# Nanobody design against a Bacteroidales anti-sigma factor antagonist

The surface covered in this work was a patch of helices and adjoining loops on an anti-sigma factor antagonist from Bacteroidales, with both hydrophobic and polar side chains. The binder was a 125-residue nanobody. All structures and binding outcomes were computational estimates, and none was measured.

Target sequence: MNVTIKEQDGNMVAFLAGSLDTAAAAETEKAMSPLNDVKGKDIIIDCTDLEYISSAGLRIFLGILQNAQTKGGHVYIKGINDKVRAIFAITGFSNIFQFK

Starting nanobody: QVQLVESGGGVVQPGRSLRLSCAASGSISSIEVMGWYRQAPGKQRELVASIWIAVGFPNYADSVKGRFTISRDNSKNTMYLQMNSLKPEDTAVYYCYALDLSGLLRRGGEAYTYWGQGTQVTVSS

Predicted complex (target, then binder):
């Protein structure tokens, strides 16, 4: 599970690759923690190479969204596969996040 | 096992309010999402509102945004749906649901959904 964070076109983009299972959750949360310092910019979580997400991973996404909303930013999800999309549908994430 | 018991349904006039309750009991520590679906006669069950228990983050169907509010009382393991400005099209059986996502902690696992028995809401003039 790899996380790369870059600023692109005034947005903060986190690129996720691999499986965000329970074993990877703590390291992934730490690696994504710089997104909690973003103010006034949009955040894009690029899931193009994300193969799987556990409930622990979903909680990381919620924490990022909640923090961004308090700071006036938006969080977009990009590139989810059919398996991850199904998980987002049953958890209500499809109604919580904006998708690109 | 999780048991969900709805209450608060009834017959009301358009423009009035109702508050639904859903009391959860049993092995509820693994429940991560709770919410409400509704089903009108001859229609498919549709999501109305849900909330992530740990963070208290709600979501709503477009048809109820600004009118309905989901909330919970952790001390009583009870979830509420405040339904304001009710319309005839809100008439349905409202089902509480709860998602156990512990199966998704492992690859190849599945989520499990618990349902209540439903409570009738009728909005008619």
């Amino acid at each position: 599970m790899n996380v790369t964070i870059k600023e692109q076109d005034g947005n903060m983009v986190a690129f996720l690759a691999g499986s965000l299972d329970t074993a990877a959750a703590a390291e992934t949360e730490k690696a994504m923690s710089p997104l909690n310092d973003v103010k006034g910019k949009d955040i894009i979580i690029d899931c193009t190479d994300l193969e799987y997400i556990s409930s622990a991973g979903l909680r990381i996404f919620l924490g990022i969204l909640q923090n961004a909303q308090t700071k006036g930013g938006h969080v977009y999800i990009k590139g989810i596969n059919d398996k991850v999309r199904a998980i987002f549908a049953i958890t209500g994430f499809s109604n919580i996040f904006q998708f690109k | 096992q999780v048991q969900l018991v709805e209450s608060g349904g009834g017959v009301v006039q358009p423009g009035r309010s109702l508050r639904l309750s859903c009391a959860a009991s049993g092995s509820i520590s693994s429940i991560e999402v709770m919410g409400w679906y509704r089903q009108a006669p001859g229609k498919q069950r549709e999501l109305v509102a849900s909330i992530w228990i740990a963070v208290g983050f709600p979501n709503y169907a477009d048809s109820v945004k600004g009118r309905f509010t989901i909330s919970r009382d952790n001390s009583k393991n009870t979830m509420y749906l405040q339904m304001n400005s009710l319309k005839p099209e809100d008439t349905a059986v409202y089902y509480c649901y709860a998602l156990d996502l512990s199966g998704l902690l492992r690859r190849g696992g599945e989520a499990y959904t618990y349902w209540g028995q439903g409570t009738q809401v009728t909005v008619s003039s």

Numbering runs sequentially along each chain and follows no antibody scheme. Every replacement was in the nanobody. Each candidate was built on the best design so far, the baseline, and its replacements were kept only if it improved on that design. The starting nanobody could not be placed reliably on the target.

## 1. Phe57Tyr/Ala111Arg

The predicted effect of Phe57Tyr/Ala111Arg on binding was unfavorable. The pair added a hydroxyl to CDR2 and a positive charge to CDR3. Neither candidate nor baseline had a dependable pose, so contacts could not explain the decline.

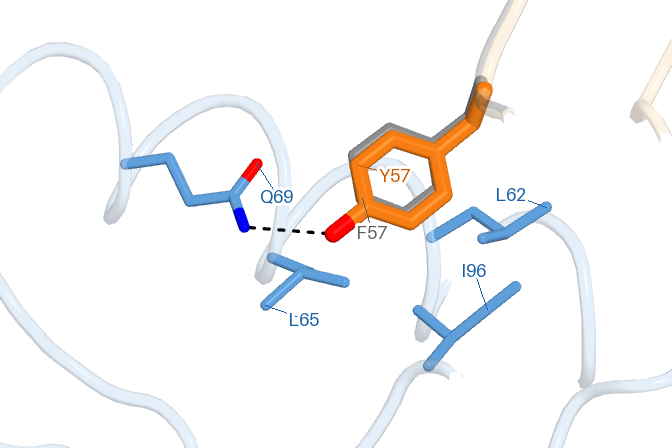
Phe57Tyr near target Leu62, Leu65, Gln69 and Ile96, with the old side chain gray, the new one orange and target residues blue. Each close-up shows one of several predicted models, with close polar atoms joined by dashes; the text follows the consensus of the predictions, so the two can differ.

## 2. Val55Phe/Leu105Thr

When Val55Phe/Leu105Thr was introduced, predicted binding improved greatly. A credible pose emerged, with Phe55 of CDR2 lying against the target's Arg59 and Leu62, and Thr105 of CDR3 hydrogen bonding through its backbone to the target's Thr22. An aromatic ring suits both a leucine and the long stem of an arginine, while threonine suits a more polar setting. Either replacement could have driven the gain, and both entered the baseline.

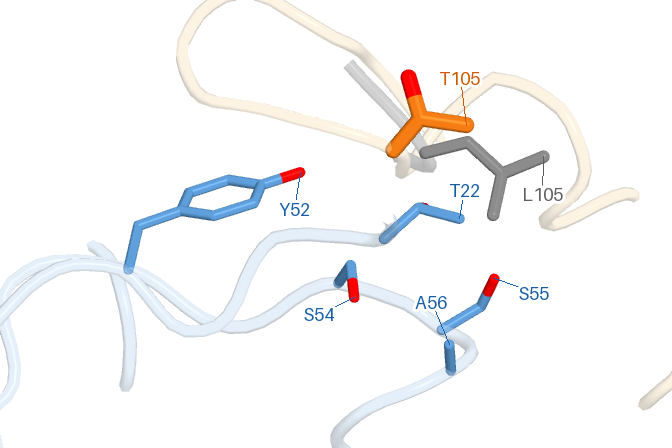
Leu105Thr with target Thr22, Tyr52, Ser54 and Ser55.

## 3. Phe55Gly/Leu104Tyr

When Phe55Gly/Leu104Tyr was modeled, the complex was severely destabilized. The binder no longer had a well-defined position. Glycine removed the ring that had covered target Arg59 and Leu62. In CDR3, Leu104 had nestled against target Ser54, Ser55 and Ile87 while hydrogen bonding to Ser55 through its backbone, and tyrosine may have been too bulky there.

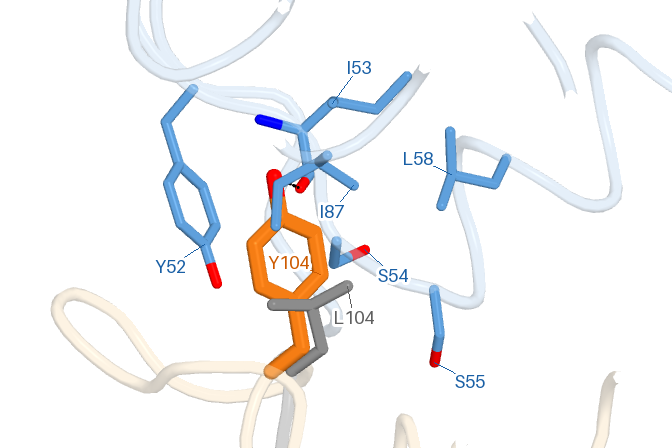
Leu104Tyr with target Tyr52, Ser54, Ser55, Leu58 and Ile87.

## 4. Asn59Phe/Arg106Gly/Arg107Pro

Asn59Phe/Arg106Gly/Arg107Pro neither helped nor hurt predicted binding appreciably. In CDR2, Phe59 gave up the asparagine's hydrogen bond to target Asn95 but added Thr91 to its contacts with Gly92, Asn95 and Ile96, possibly an even trade. In CDR3, Gly106 kept a backbone hydrogen bond to target Tyr52, and Pro107 rested on that tyrosine as the arginine had. The baseline stayed unchanged.

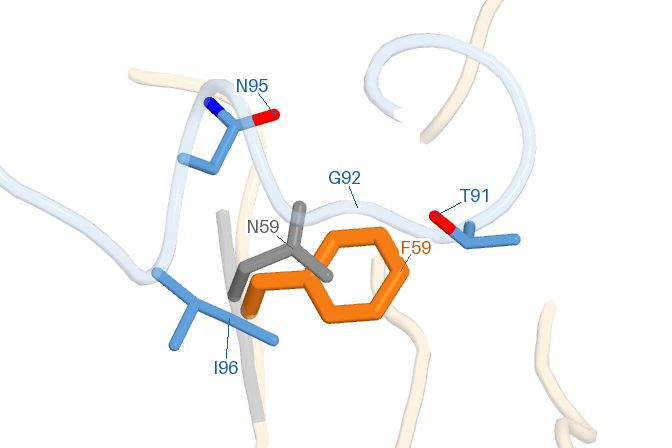
Asn59Phe with target Thr91, Gly92, Asn95 and Ile96.

## 5. Phe57Ile/Arg106Gly/Arg107Pro

As a result of Phe57Ile/Arg106Gly/Arg107Pro, predicted affinity was gained. Phe57 had touched target Leu62, Leu65 and Gln66, whereas Ile57 bridged Leu62 and Ile96, a good match for an aliphatic side chain. The binder's Phe55 also acquired a backbone hydrogen bond to target Gln66, and positions 106 and 107 kept their contacts with Tyr52. Comparison with candidate 4 pointed toward Ile57, although it was not tested alone. All three replacements were carried forward.

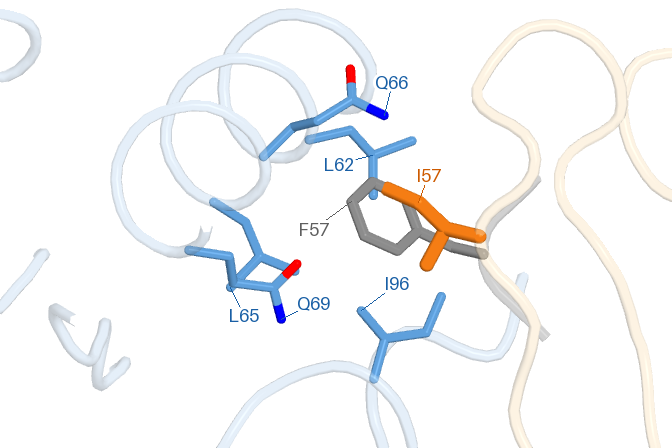
Phe57Ile with target Leu62, Leu65, Gln66 and Ile96.

## 6. Val33His/Ile57Leu

With Val33His/Ile57Leu engineered into it, the nanobody was predicted to be a much looser partner. His33 in CDR1 pressed on target Thr91, which valine had only grazed. Leu57 kept target Leu62 but lost Ile96, and the binder's Asn59 lost its hydrogen bond to Asn95. Leucine's different branching may have fitted poorly, or histidine may have crowded the interface.

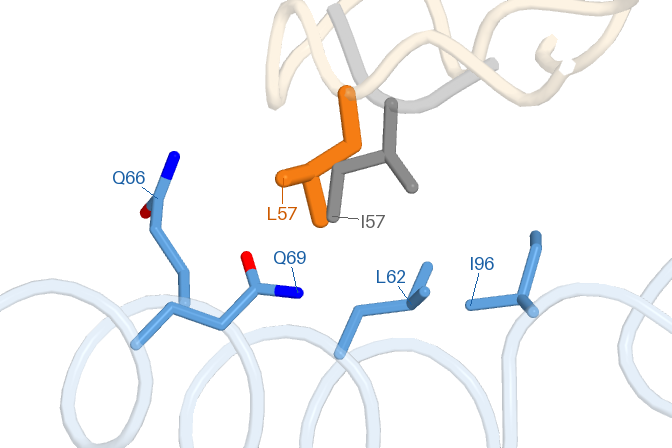
Ile57Leu with target Leu62, Gln66 and Ile96.

## 7. Asn59Phe/Ala111Ile

The computed effect of Asn59Phe/Ala111Ile on binding was favorable. Phe59 again traded a hydrogen bond for broader contact, spanning target Thr91, Gly92, Asn95 and Ile96. This time the backbone of the binder's framework Tyr60 bonded to Asn95. Ile111 settled against target Ile90, which alanine had hardly reached, and the binder's Leu99 joined it there.

Burial of Ile90 was a plausible source of the gain, since Asn59Phe had been part of a neutral candidate earlier, though on a different baseline. Both replacements were adopted.

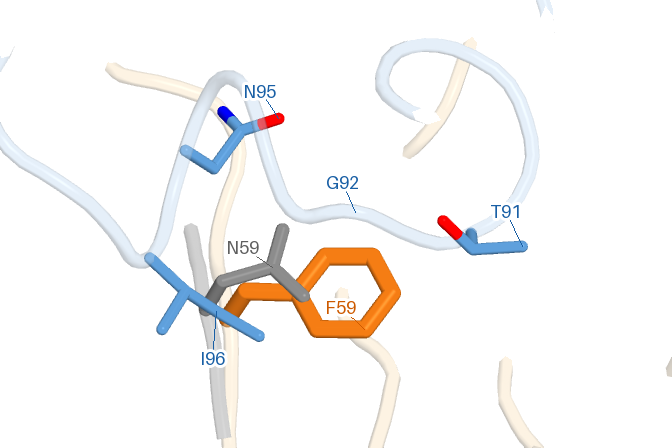
Asn59Phe with target Thr91, Gly92, Asn95 and Ile96.

## 8. Trp52Tyr/Leu104His/Thr105Trp

When Trp52Tyr/Leu104His/Thr105Trp was introduced, predicted binding weakened sharply. No trustworthy pose remained. Trp52 in CDR2 had contacted target Leu58, Leu62, Thr91 and Phe93 and hydrogen bonded to the Thr91 backbone, a combination that tyrosine would probably struggle to copy. However, the candidate also made position 104 polar and put a large ring beside target Thr22, so the cause was unresolved.

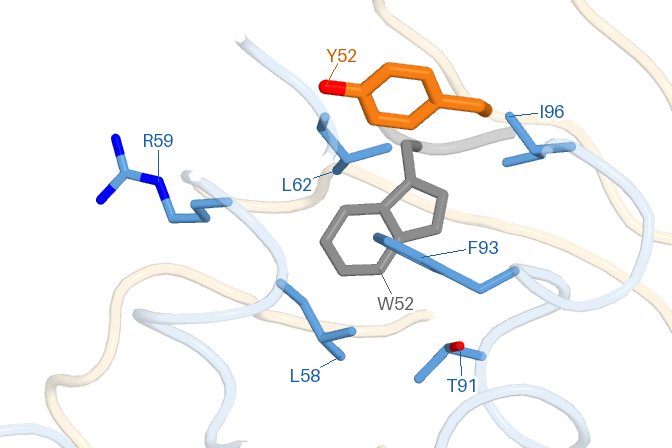
Trp52Tyr with target Leu58, Leu62, Thr91 and Phe93.

## 9. Phe55Val/Pro107Leu

In the model, Phe55Val/Pro107Leu destabilized the complex. Val55 kept the backbone hydrogen bond to target Gln66 but no longer reached Arg59 or Leu62. Leu107 left target Tyr52 for Lys83. The lost contacts at either position could have accounted for the decline.

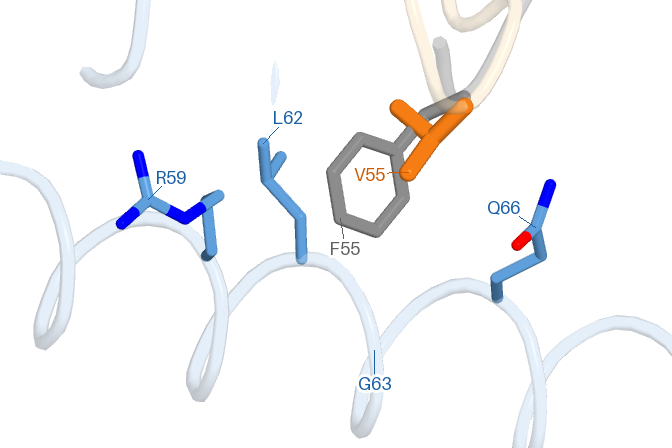
Phe55Val with target Arg59, Leu62, Gly63 and Gln66.

## 10. Phe59Met/Leu104Pro/Thr105Glu

Phe59Met/Leu104Pro/Thr105Glu hurt predicted binding badly. The binder's placement became uncertain. Proline has no backbone NH and restricts the chain, so it may have disrupted the pairing of position 104 with target Ser55. The charge introduced beside target Thr22 and the loss of the flat ring at binder position 59 were also possible causes.

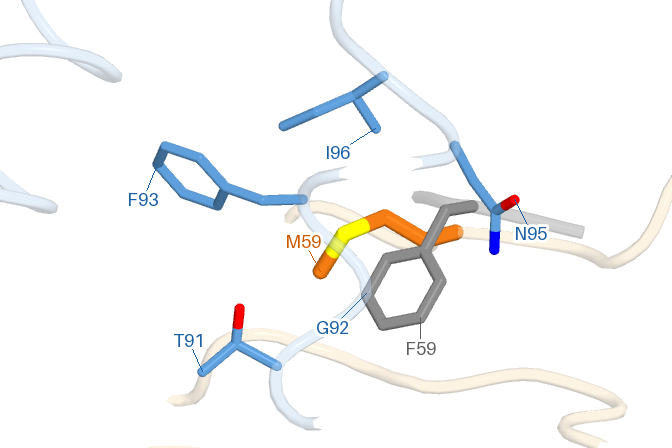
Phe59Met with target Thr91, Gly92, Asn95 and Ile96.

## 11. Phe55Leu/Phe59Leu/Leu104Val

As a result of Phe55Leu/Phe59Leu/Leu104Val, much predicted affinity was lost. Each smaller side chain covered less of the target. Leu55 retained only Leu62, and Leu59 only Gly92 and Ile96. Val104 kept Ser54 and the backbone bond to Ser55 but fell short of Ile87. The binder's Ile57 also lost target Ile96, and its Tyr60 lost Asn95. Hydrophobic character was apparently insufficient without the right size and shape.

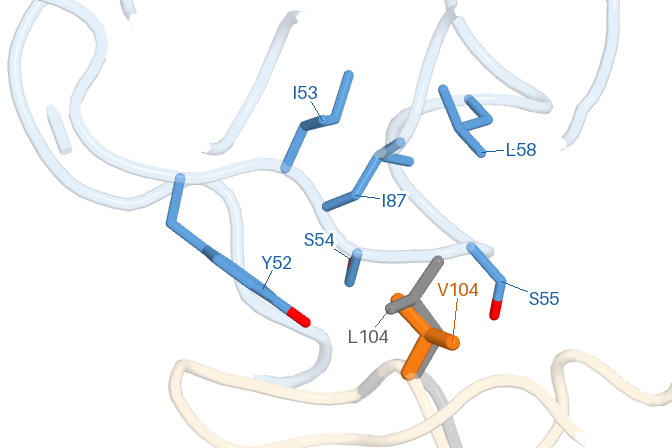
Leu104Val with target Ser54, Ser55, Leu58 and Ile87.

## 12. Phe55Pro/Leu101Tyr

Phe55Pro/Leu101Tyr made the nanobody a looser partner in the prediction. Pro55 touched target Leu62 and Gln66 but not Arg59. Tyr101 in CDR3 added target Leu58 to its contacts with Ser55 and Thr91 but lost the backbone hydrogen bond to Ser55. The binder's Trp52 shifted from Leu58 and Thr91 toward Gly92 and Ile96, losing its hydrogen bond, which suggested that the larger tyrosine had displaced it.

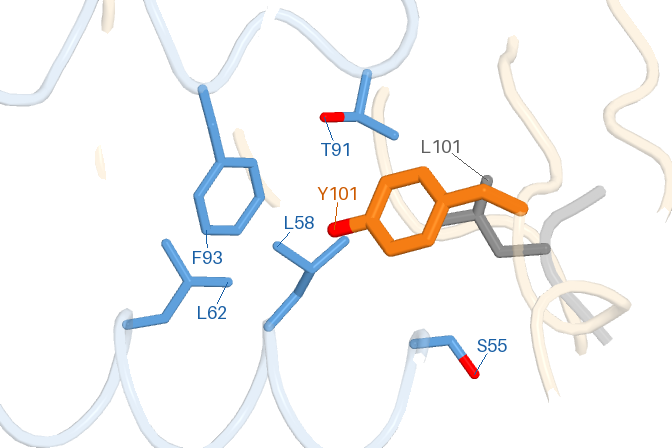
Leu101Tyr with target Ser55, Leu58, Thr91 and Phe93.

## 13. Phe59His/Thr105Gln

Phe59His/Thr105Gln had an unfavorable effect on computed binding. Gln105 preserved the contacts with target Thr22 and added a hydrogen bond to it. The smaller, more polar His59 kept target Asn95 and Ile96 but lost Thr91 and Gly92, and the binder's Tyr60 lost its bond to Asn95. These losses seemed to outweigh any benefit from the new bond.

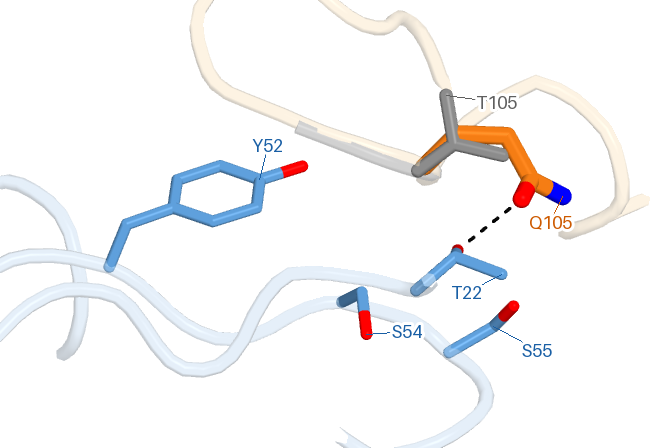
Thr105Gln with target Thr22, Tyr52, Ser54 and Ser55.

## 14. Thr105Ser/Pro107Gly

When Thr105Ser/Pro107Gly was introduced into the baseline, predicted binding weakened. Ser105 maintained the backbone bonding to target Thr22 but, lacking threonine's methyl group, no longer nestled against it. Gly107 only brushed target Tyr52 and Lys83. Reduced contact and a more flexible CDR3 were both reasonable explanations.

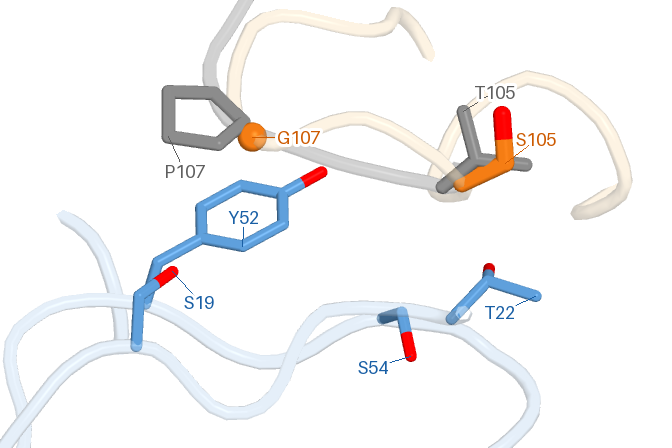
Thr105Ser/Pro107Gly with target Ser19, Thr22, Tyr52 and Ser54.

## 15. Phe55Pro/Leu99Phe

When Phe55Pro/Leu99Phe was modeled, the complex was strongly destabilized. Pro55 again touched target Leu62 and Gln66 without reaching Arg59, and here the backbone bond to Gln66 was lost too. Phe99 in CDR3 contacted target Ile90 just as leucine had. The visible losses were at position 55, although crowding by the new ring could not be excluded.

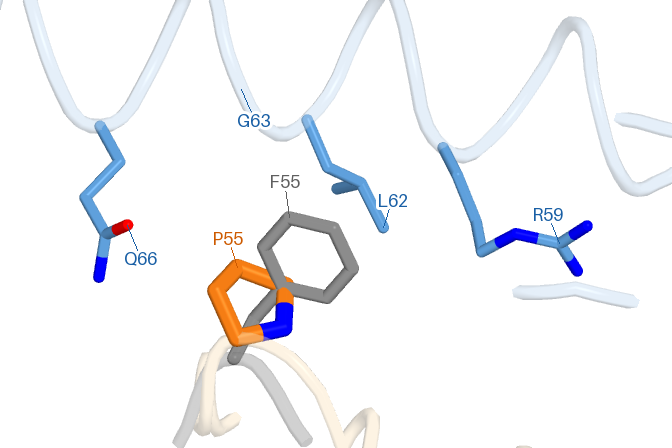
Phe55Pro with target Arg59, Leu62, Gly63 and Gln66.

## 16. Thr105Leu/Gly106Ala

Thr105Leu/Gly106Ala hurt predicted binding considerably. Leu105 kept the interactions with target Thr22, and Ala106 kept the backbone bond to target Tyr52, so the contacts did not explain the result. The loop may have needed a backbone shape that threonine or glycine adopted more easily.

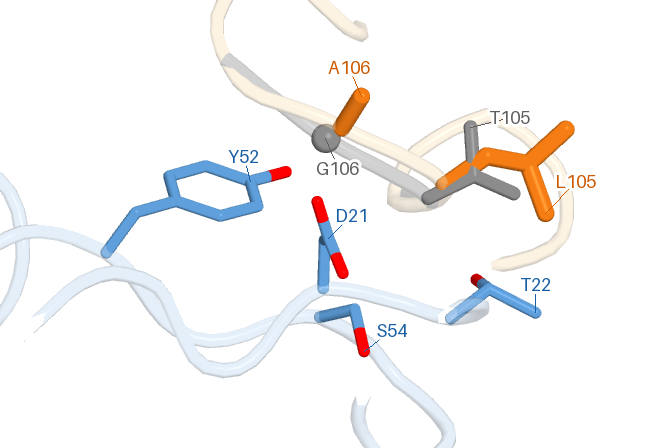
Thr105Leu/Gly106Ala with target Asp21, Thr22, Tyr52 and Ser54.

## 17. Phe59Lys/Leu104Gln

Following Phe59Lys/Leu104Gln, predicted affinity fell steeply. The binder could not be positioned with confidence. A charged side chain replaced the ring beside target Ile96, and a polar one replaced the leucine beside target Ile87. Burying either would probably have meant shedding water with little compensation.

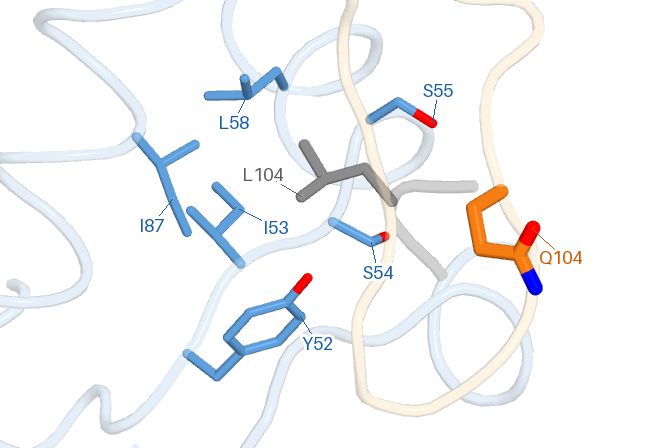
Leu104Gln with target Ser54, Ser55, Leu58 and Ile87.

## 18. Phe55Ile/Leu104Phe

With Phe55Ile/Leu104Phe, the nanobody was expected to be a far looser partner. Ile55 kept target Leu62 and the bond to Gln66 but lost Arg59. Phe104 retained leucine's contacts and added target Tyr52 and further hydrogen bonding to Ser55. Yet the binder's Phe59 lost target Thr91, and its Tyr60 lost Asn95. A local gain in CDR3 may have come at the expense of how CDR2 was seated.

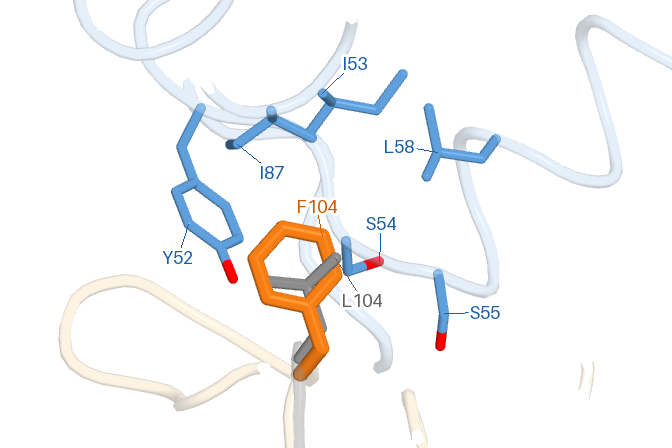
Leu104Phe with target Tyr52, Ser54, Ser55 and Ile87.

## 19. Thr105Leu/Pro107Ser

The predicted effect of Thr105Leu/Pro107Ser on binding was strongly unfavorable. Leu105 kept the backbone bonding to target Thr22 but lost close contact with it. Ser107 left target Tyr52 and formed a backbone hydrogen bond with Lys83, while the binder's Leu104 came against Tyr52. Together with candidate 16, this suggested that leucine suited position 105 poorly, though it was never tested alone.

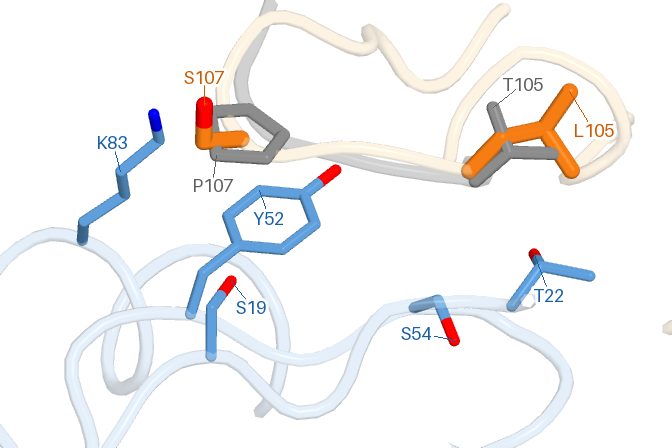
Thr105Leu/Pro107Ser with target Ser19, Thr22, Tyr52 and Lys83.

## The final design and what the target favored

Candidate 7 was the best design overall, with a confidently modeled interface and far better predicted binding than the start. It carried Val55Phe/Phe57Ile/Asn59Phe/Leu105Thr/Arg106Gly/Arg107Pro/Ala111Ile.

Final nanobody: QVQLVESGGGVVQPGRSLRLSCAASGSISSIEVMGWYRQAPGKQRELVASIWIAFGIPFYADSVKGRFTISRDNSKNTMYLQMNSLKPEDTAVYYCYALDLSGLTGPGGEIYTYWGQGTQVTVSS

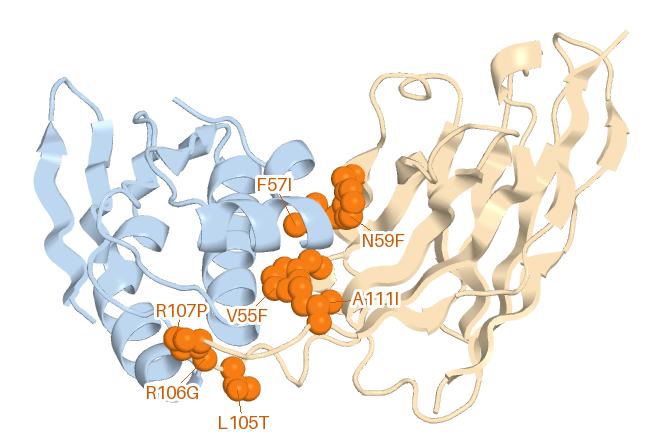
The whole final complex, with the target pale blue, the binder pale orange and side chains that differ from the start as orange spheres.

The predictions favored large hydrophobic CDR2 side chains over the target's helices. The binder's Trp52 lay against Leu58, Leu62, Thr91 and Phe93, its Phe55 covered Arg59 and Leu62, its Ile57 bridged Leu62 and Ile96, and its Phe59 spanned Thr91, Gly92, Asn95 and Ile96. Polar support came from a salt bridge between CDR1 Glu32 and target Arg59, and from binder backbone bonds to target Gln66 and Asn95.

In CDR3, they favored aliphatic side chains and backbone hydrogen bonds. The binder's Leu99 and Ile111 covered target Ile90, while its Leu101 and Leu104 met target Ser55 and reached Thr91 and Ile87, respectively. Compact Thr105, Gly106 and Pro107 fitted against target Thr22 and Tyr52.

Because replacements were always tested in groups, preferences at single positions remained inferences. The predictions argued against giving up phenylalanine at binder positions 55 or 59, changing the size or polarity of Leu104, putting leucine at 105, or removing Pro107. They also disfavored an extra contact gained while others were lost across the interface.